# A nanobody interface with a Clostridia nucleotidyltransferase domain

The starting design was a 121-residue nanobody (VHH) set against a helix and the adjoining loop of a nucleotidyltransferase domain-containing protein from Clostridia. All structures and binding outcomes described here came from a structure prediction model, not from measurement.

Target sequence: MSKVPEWKPSEDFIREYVRRVKEKEERLAARKKAALEKARAVAELLKKKYGAEKVMLYGSLAGWSRFHERSDIDIMVWGFKGDFWRMQVEVEETAFPFECSVVCEEAHNS

Starting nanobody: EVQLLESGGGLVQPGGSLRLSCAASGFTFSDYAYSWVRQAPGKGPEWVSGIKRLRGRTYYADSVKGRFTISRDNSKNTLYLQMNSLRAEDTAVYYCARFTGGADSSSDMYRGQGTLVTVSS

Folding the sequences together gives this model.
């Protein structure tokens, strides 16, 4: 005959679980705020130095999907002028520590 | 002190493959993005491919997309270019390069001596 102890979550278990959830939520909110600030800096760089006519945030940071701890900054740009690889390097430096994907579209008539 | 040393070039027939290596020393390899640039005889430099530092996102010139693969191994301080389906127009001296993004200045570019790739029947 086997006896299986009745399992109940302890008050310590519940307290620790709630604490972990709140800490994760706070980290994610802070990360999202930081990512938005970096996205704005990248947009300014693209407009001021690389002639961008229009810059649009998309993806999880724009609310198209859930923003999580590994979410990237996704940016679409129209009217880009200049050295493509130098722009990609400078964007990565500006967006650090976030990965930033910049996709160049043709002018509005494409 | 900063050094980039390309190797792996040679003579290969059209349709063949080569893998180029770029050994780095004198700096923290993992802190930078890298590119491959090539220069065919009598022509100006042409950007071929690049790889970012954080997640290793890769980019390719249209002329090599689908045929070339850039990669990095931060534990070996080495950048690679796998070249497949080689064509005569791929004949060039290939350089690995480290750029910084702030200034538009060649003084911020480091590259090695290059390695010659010749694609000929």
């Amino acid at each position: 005959m086997s006896k299986v102890p009745e399992w109940k979550p302890s008050e310590d278990f519940i307290r620790e679980y709630v604490r972990r959830v709140k800490e994760k939520e706070e980290r994610l909110a802070a990360r999202k705020k930081a990512a938005l600030e970096k996205a704005r800096a990248v947009a300014e760089l693209l407009k001021k130095k690389y002639g961008a006519e229009k810059v649009m945030l998309y993806g999880s940071l724009a609310g198209w999907s859930r923003f999580h701890e590994r979410s990237d900054i996704d940016i679409m740009v129209w009217g880009f002028k200049g050295d493509f690889w130098r722009m990609q390097v400078e964007v990565e430096e500006t967006a650090f520590p976030f990965e930033c994907s910049v996709v160049c579209e043709e002018a509005h008539n494409s | 002190e900063v050094q980039l040393l390309e190797s792996g070039g040679g003579l290969v027939q059209p349709g063949g493959s080569l893998r180029l290596s770029c050994a780095a020393s004198g700096f923290t390899f993992s802190d930078y993005a890298y590119s491959w640039v090539r220069q065919a005889p009598g022509k100006g430099p042409e950007w071929v491919s690049g790889i970012k530092r954080l997640r290793g996102r890769t980019y390719y010139a249209d002329s090599v997309k689908g045929r070339f693969t850039i990669s990095r191994d931060n534990s070996k301080n080495t950048l690679y270019l796998q070249m497949n389906s080689l064509r005569a127009e791929d004949t060039a001296v290939y350089y690995c390069a480290r750029f910084t993004g702030g200034a538009d200045s060649s003084s911020d570019m480091y590259r090695g001596q290059g390695t010659l790739v010749t694609v000929s029947s």

Residues are numbered sequentially along each chain, without an antibody numbering scheme. The binder's S35, W47, Y59 and F99 gathered around target W85 on the helix. In CDR2, K52 and Y59 hydrogen-bonded to target Q88, R53 and L54 lay against target E92 and F96, and R55 and R57 reached the acidic target residues D72 and E99. CDR3 added backbone hydrogen bonds to target E93 and K49. Each candidate carried replacements in the binder and was compared with the running best from which it was made.

## The CDR2 edge and the middle of CDR3

The first candidate combined R57T and S105D. R57 had formed salt bridges with target D72 and E99, while S105 had grazed target R86. The pair was predicted to bind about as well as the start and was not kept. T57 only brushed target E99, but the D105 backbone hydrogen-bonded to target R86, and binder A33 met target W85 and V89. These gains may have offset the lost salt bridges.

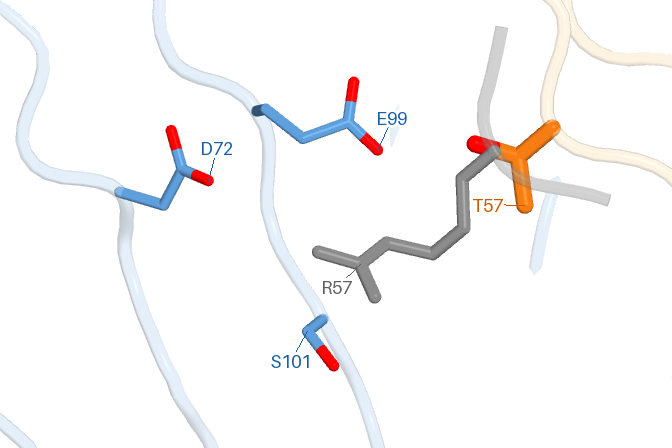
R57T beside target D72, E99 and S101, with the old side chain in gray, the new one in orange and target residues in blue. Throughout, dashed lines are the polar contacts of just the one model drawn; a bond that most other predictions lack is treated as absent in the text.

R57Q replaced the same salt-bridging arginine, this time alongside A103F, at an alanine that had lightly touched target R86. This candidate was predicted to bind worse, and it could not be placed reliably on the target. Since the arginine had just proved replaceable, the bulky F103 was the likelier cause, although neither replacement was tested alone.

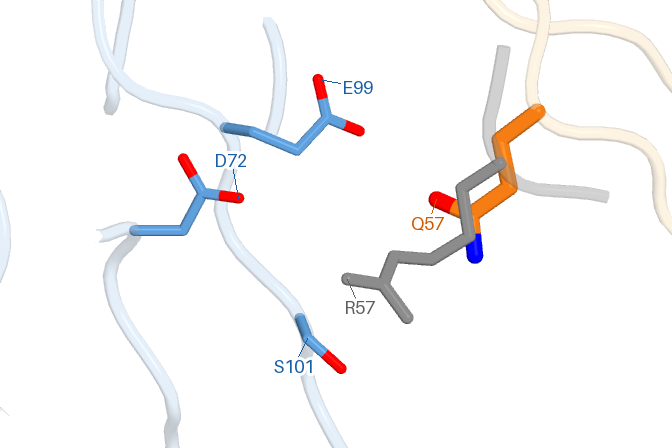
R57Q with target D72, E99 and S101.

D104I put a branched hydrocarbon in place of a CDR3 aspartate that had made no stable contact with the target. It was predicted to diminish binding sharply, and no dependable pose emerged. Direct contacts did not explain the loss; a hydrophobic residue here may have disturbed the loop's shape.

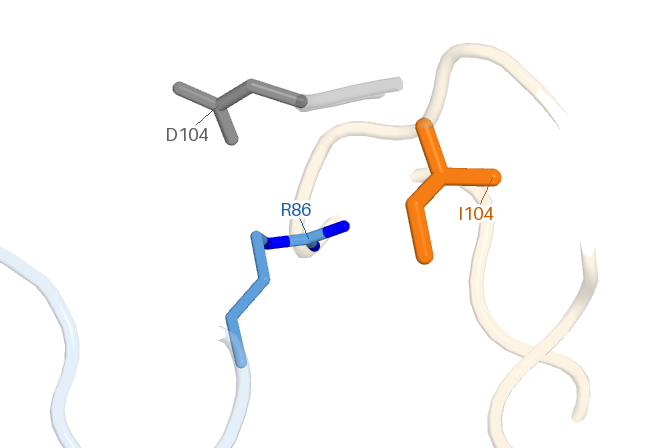
D104I near target R86, with the variant overlaid on the earlier design's pose.

L54R and T100R introduced arginines into CDR2 and CDR3. L54 had rested against target E92 and F96, with a backbone hydrogen bond to the glutamate, and T100 had skimmed target R86, V89 and E93. Predicted binding was worse, with no trustworthy placement. Losing leucine's nonpolar fit against the phenylalanine was one possible reason, and crowding at binder position 100 was another.

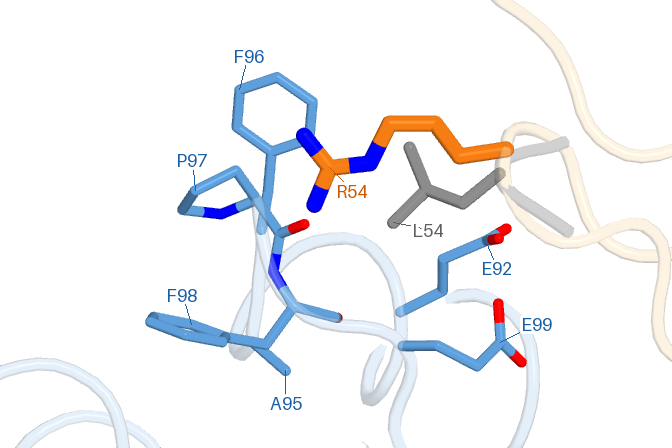
L54R overlaid on the earlier design's pose, with target E92 and the stretch from A95 to E99.

D104F placed an aromatic ring at the aspartate that lacked a steady target partner. The candidate was predicted to bind far worse and gave no reliable pose. Taken with the isoleucine result, this suggested that the loop tolerated large hydrophobic side chains poorly at this position.

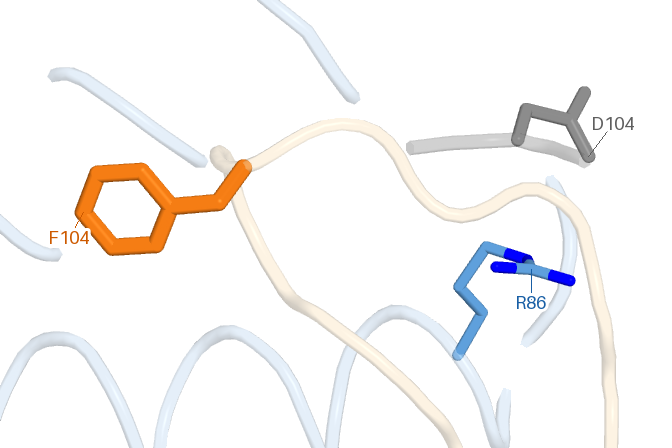
D104F near target R86, superimposed on the earlier design's pose.

R53F and R57H removed positive charges from CDR2. R53 had lain against target E92 and F96, and R57 had paired with target D72 and E99. Predicted binding was essentially unchanged, so the start remained the running best. F53 preserved the packing and a backbone hydrogen bond to target E92, while H57 hydrogen-bonded to target E99. Neither charge appeared essential when these contacts were available.

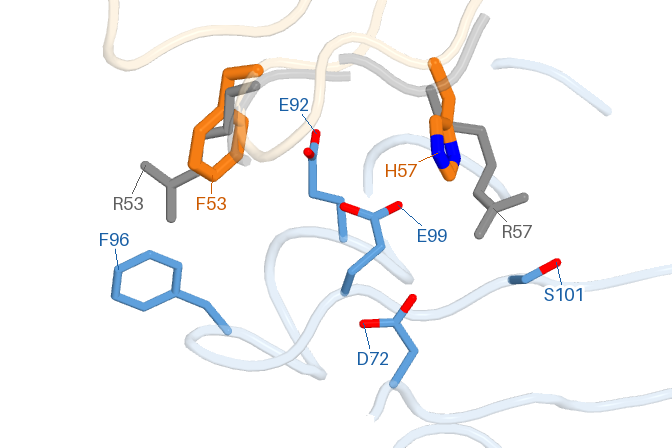
R53F and R57H with target D72, E92, F96, E99 and S101.

## The helix face and its acidic flank

G101L added a side chain to a CDR3 glycine whose backbone had hydrogen-bonded to target E93. It was predicted to boost binding and was carried forward into the running best. In place of that bond, L101 lay across target V89, E90 and E93. The leucine probably helped by covering the valine and the nonpolar stems of the glutamates, which glycine could not do.

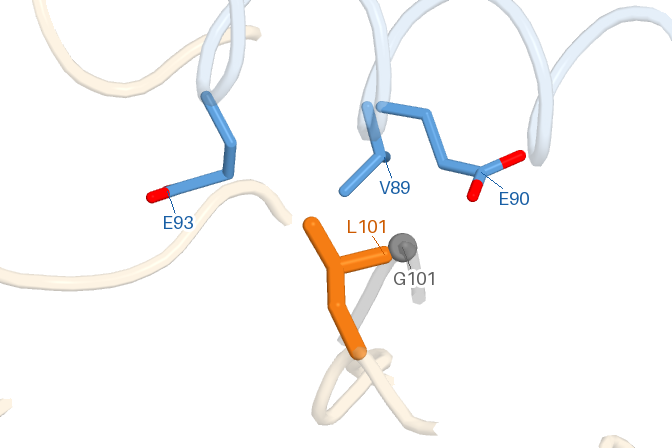
G101L with target V89, E90 and E93.

The next candidate paired K52M with F99Y. K52 had hydrogen-bonded to target Q88 and the backbone of target C100, and F99 now contacted target W85, R86 and V89. Together the replacements were predicted to diminish binding. M52 spread over target W85, Q88, V89 and E92 without hydrogen bonding, and Y99 retained only the tryptophan. Either the lost polar bonds or the reduced packing at binder position 99 could have been responsible.

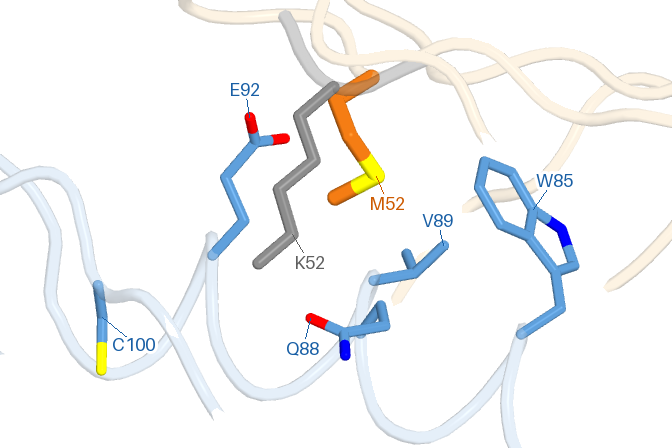
K52M with target W85, Q88, V89, E92 and C100.

F99W enlarged the same helix-facing phenylalanine, accompanied by R55Q. R55 had formed a salt bridge with target D72 and hydrogen bonds with target R70 and E99, despite the nearby positive charges of target R31 and R70. The candidate was predicted to bind worse. Q55 merely rested against target E99, and W99 no longer packed against target R86, so both sites plausibly contributed.

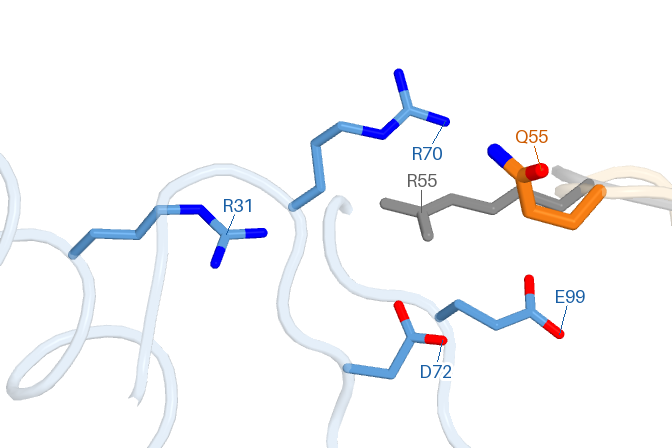
R55Q with target R31, R70, D72 and E99.

R55D reversed the charge that had paired with target D72, while D108V replaced a CDR3 aspartate with no consistent target contact. A large drop in binding was predicted, and the pose was uncertain. An aspartate near target D72 and E99 would be expected to meet repulsion, though V108 may also have unsettled CDR3.

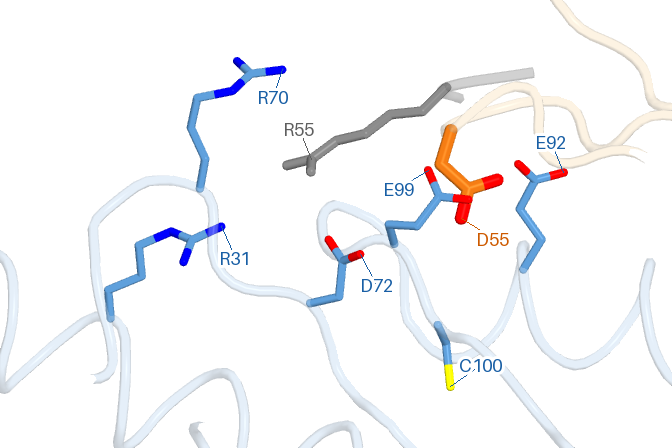
R55D overlaid on the earlier design's pose, among target R31, R70, D72, E92, E99 and C100.

S35M lengthened a small CDR1 residue that had sat against target W85. On its own it was predicted to diminish binding greatly, leaving no credible pose. The space beside the indole ring was probably too tight for methionine.

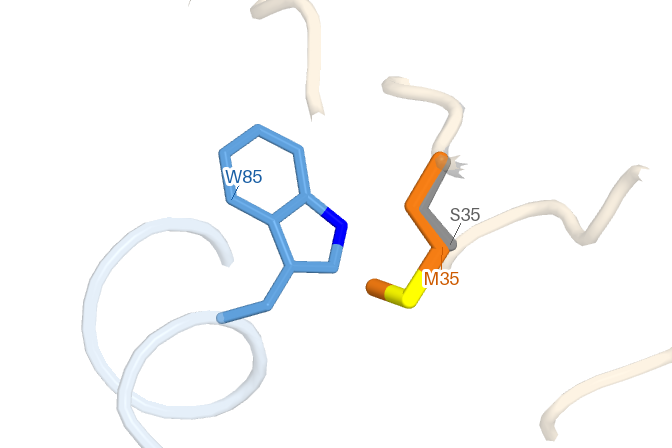
S35M beside target W85, superimposed on the earlier design's pose.

L101I exchanged the leucine spanning target V89, E90 and E93 for its isomer. The isoleucine version was predicted to bind worse. It retained only target E90, suggesting that branching closer to the backbone kept the side chain from lying along the helix.

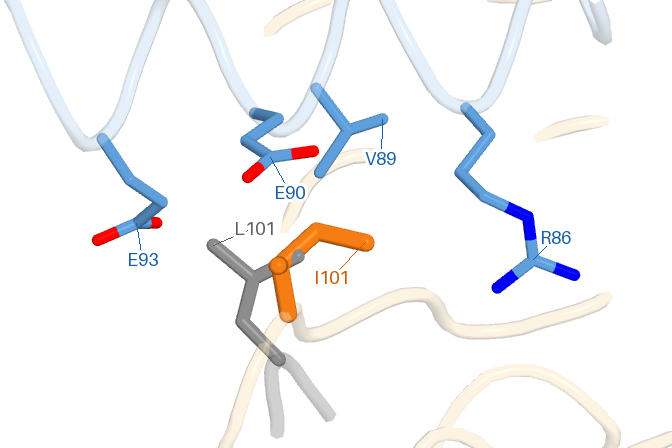
L101I with target R86, V89, E90 and E93.

K52T and F99L shortened the lysine bonded to target Q88 and C100 and the phenylalanine lying on target W85, R86 and V89. This candidate was predicted to bind better and became the running best. The pose shifted: T52 touched target W85 and hydrogen-bonded to target E92, L99 kept the phenylalanine's partners, and binder A33 settled against target W85 and V89. Binder R53 gave up target F96 and its backbone bond to target E92, and met target E93. Smaller side chains may have let the helix seat more closely, but the credit belonged to the pair.

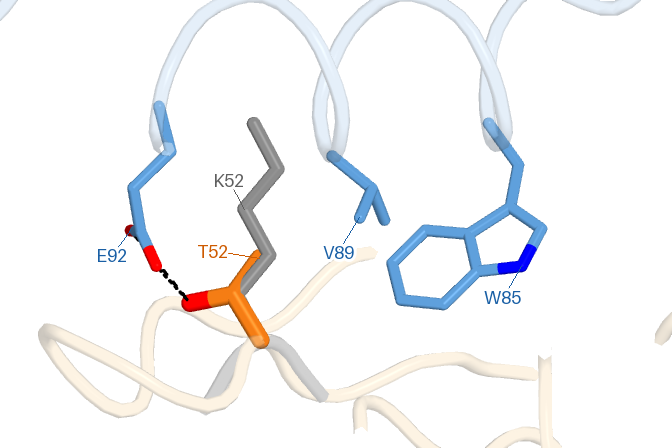
K52T with target W85, V89 and E92, the old binder overlaid on the new pose.

L101Y and A103W brought large aromatics into CDR3. In the shifted pose, L101 had contacted target V89 and E90, and A103 had just reached target K49. Binding was predicted to be far worse. Y101 packed only against target E93, and W103 found no stable partner. The rings may have fitted this loop poorly, although their separate effects were unresolved.

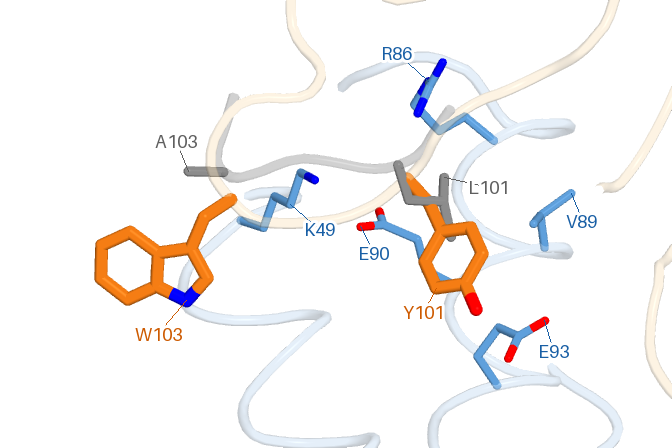
L101Y and A103W with target K49, R86, V89, E90 and E93.

Y59R replaced the CDR2 tyrosine that had lain against target W85 and hydrogen-bonded to target Q88. The replacement was predicted to diminish binding. R59 touched target F84 and W85 but lost the glutamine, and binder A33 and S35 came away from the tryptophan. The tyrosine therefore seemed to support the surrounding packing as well as its own hydrogen bond.

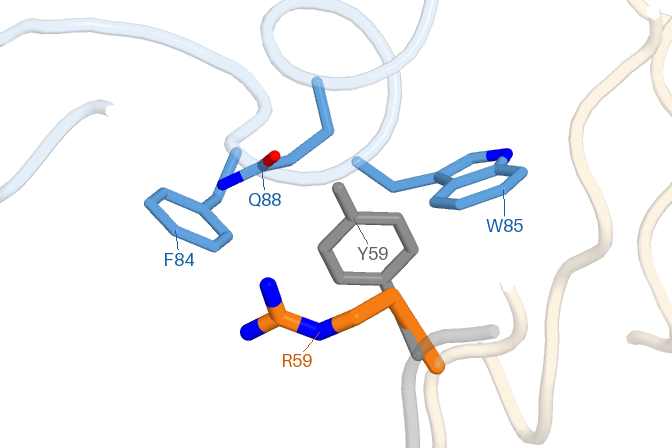
Y59R with target F84, W85 and Q88.

## The charged residues around the helix

M109D put an acid at a CDR3 methionine that had made only glancing contact with target R86. It was predicted to boost binding and joined the running best. D109 formed a salt bridge with that arginine, and the backbones of binder T100 and A103 gained hydrogen bonds to target R86 and K49, respectively. Charge pairing probably anchored the loop, outweighing the lost contact between binder L101 and target V89.

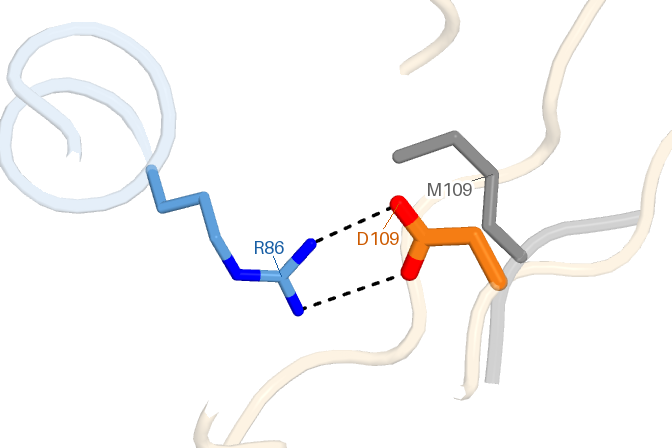
M109D beside target R86.

G50S and R55W both altered CDR2. G50 had grazed target W85, while R55 now formed a salt bridge with target E99 and hydrogen bonds with target E92 and P97. The combination was predicted to bind worse. W55 lay along target E92 and the loop from F96 to E99 without those polar bonds, and S50 made only faint contact. Binder A33 and S35 also lost target W85, so broader coverage of the loop apparently failed to compensate.

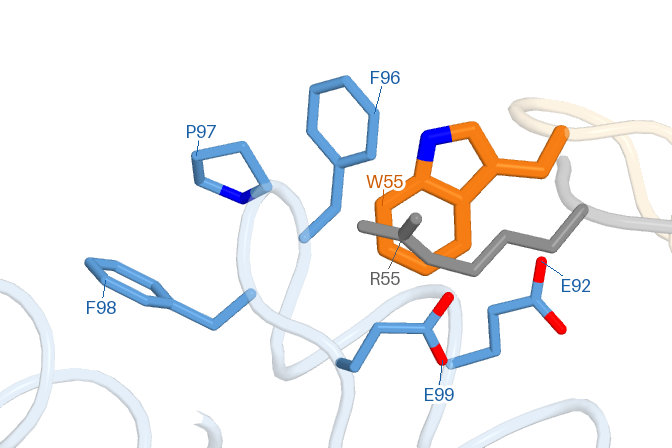
R55W with target E92, F96, P97, F98 and E99.

D104Q neutralized the CDR3 aspartate, which by now lightly touched target K49. Predicted binding stayed about level, and the replacement was not retained. Q104 only brushed target K49 and R86. Polarity thus seemed to matter more than charge here, although isoleucine and phenylalanine had been tried in an earlier design.

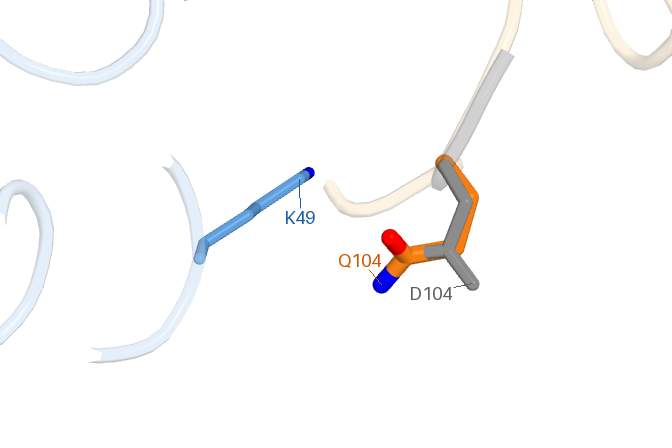
D104Q near target K49.

T52M and A103S changed the threonine hydrogen-bonded to target E92 and the alanine whose backbone bonded to target K49. The pair was predicted to diminish binding severely. M52 contacted target W85, Q88, V89 and E92, but the hydrogen bonds to that glutamate from binder positions 52, 54 and 55 disappeared. S103 only skimmed the target lysine. Methionine may have been too bulky for the polar network around it, consistent with the K52M candidate, though it was never tested alone.

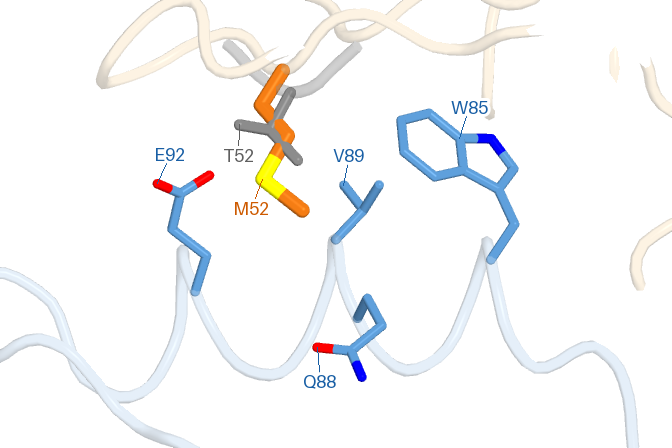
T52M with target W85, Q88, V89 and E92.

## The interface as a whole

The overall best design carried K52T, F99L, G101L and M109D. It was predicted to bind far better than the start, with moderate confidence in the modelled interface.

Final nanobody: EVQLLESGGGLVQPGGSLRLSCAASGFTFSDYAYSWVRQAPGKGPEWVSGITRLRGRTYYADSVKGRFTISRDNSKNTLYLQMNSLRAEDTAVYYCARLTLGADSSSDDYRGQGTLVTVSS

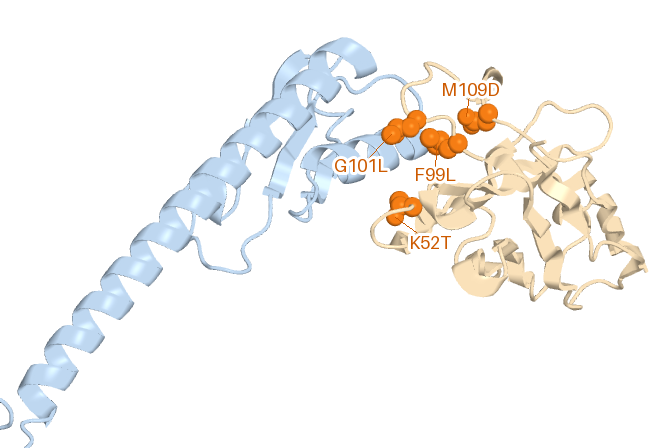
The final complex, with the target in pale blue, the binder in pale orange and side chains that differ from the start as orange spheres.

The predictions favored a close fit around target W85 and V89, supplied by small A33 and S35, aromatic W47 and Y59, and the T52 and L99 pair. Along the helix, they preferred leucine at binder position 101 and an aspartate at 109 facing target R86. In CDR2, the favored design kept hydrogen bonds to target E92, L54 against target F96, and R55 beside target E99, although binder positions 54 and 55 were changed only in combinations. Binder positions 53 and 57 appeared more permissive in the starting pose.

The predictions argued against methionine at binder position 35, arginine at 59, isoleucine at 101 and large hydrophobic residues at 104. Paired replacements also cast doubt on methionine at 52, larger aromatics at 99, and aromatic rings at 101 or 103. Overall, they favored compact packing on the helix, complementary charges around it, and a polar residue in the middle of CDR3.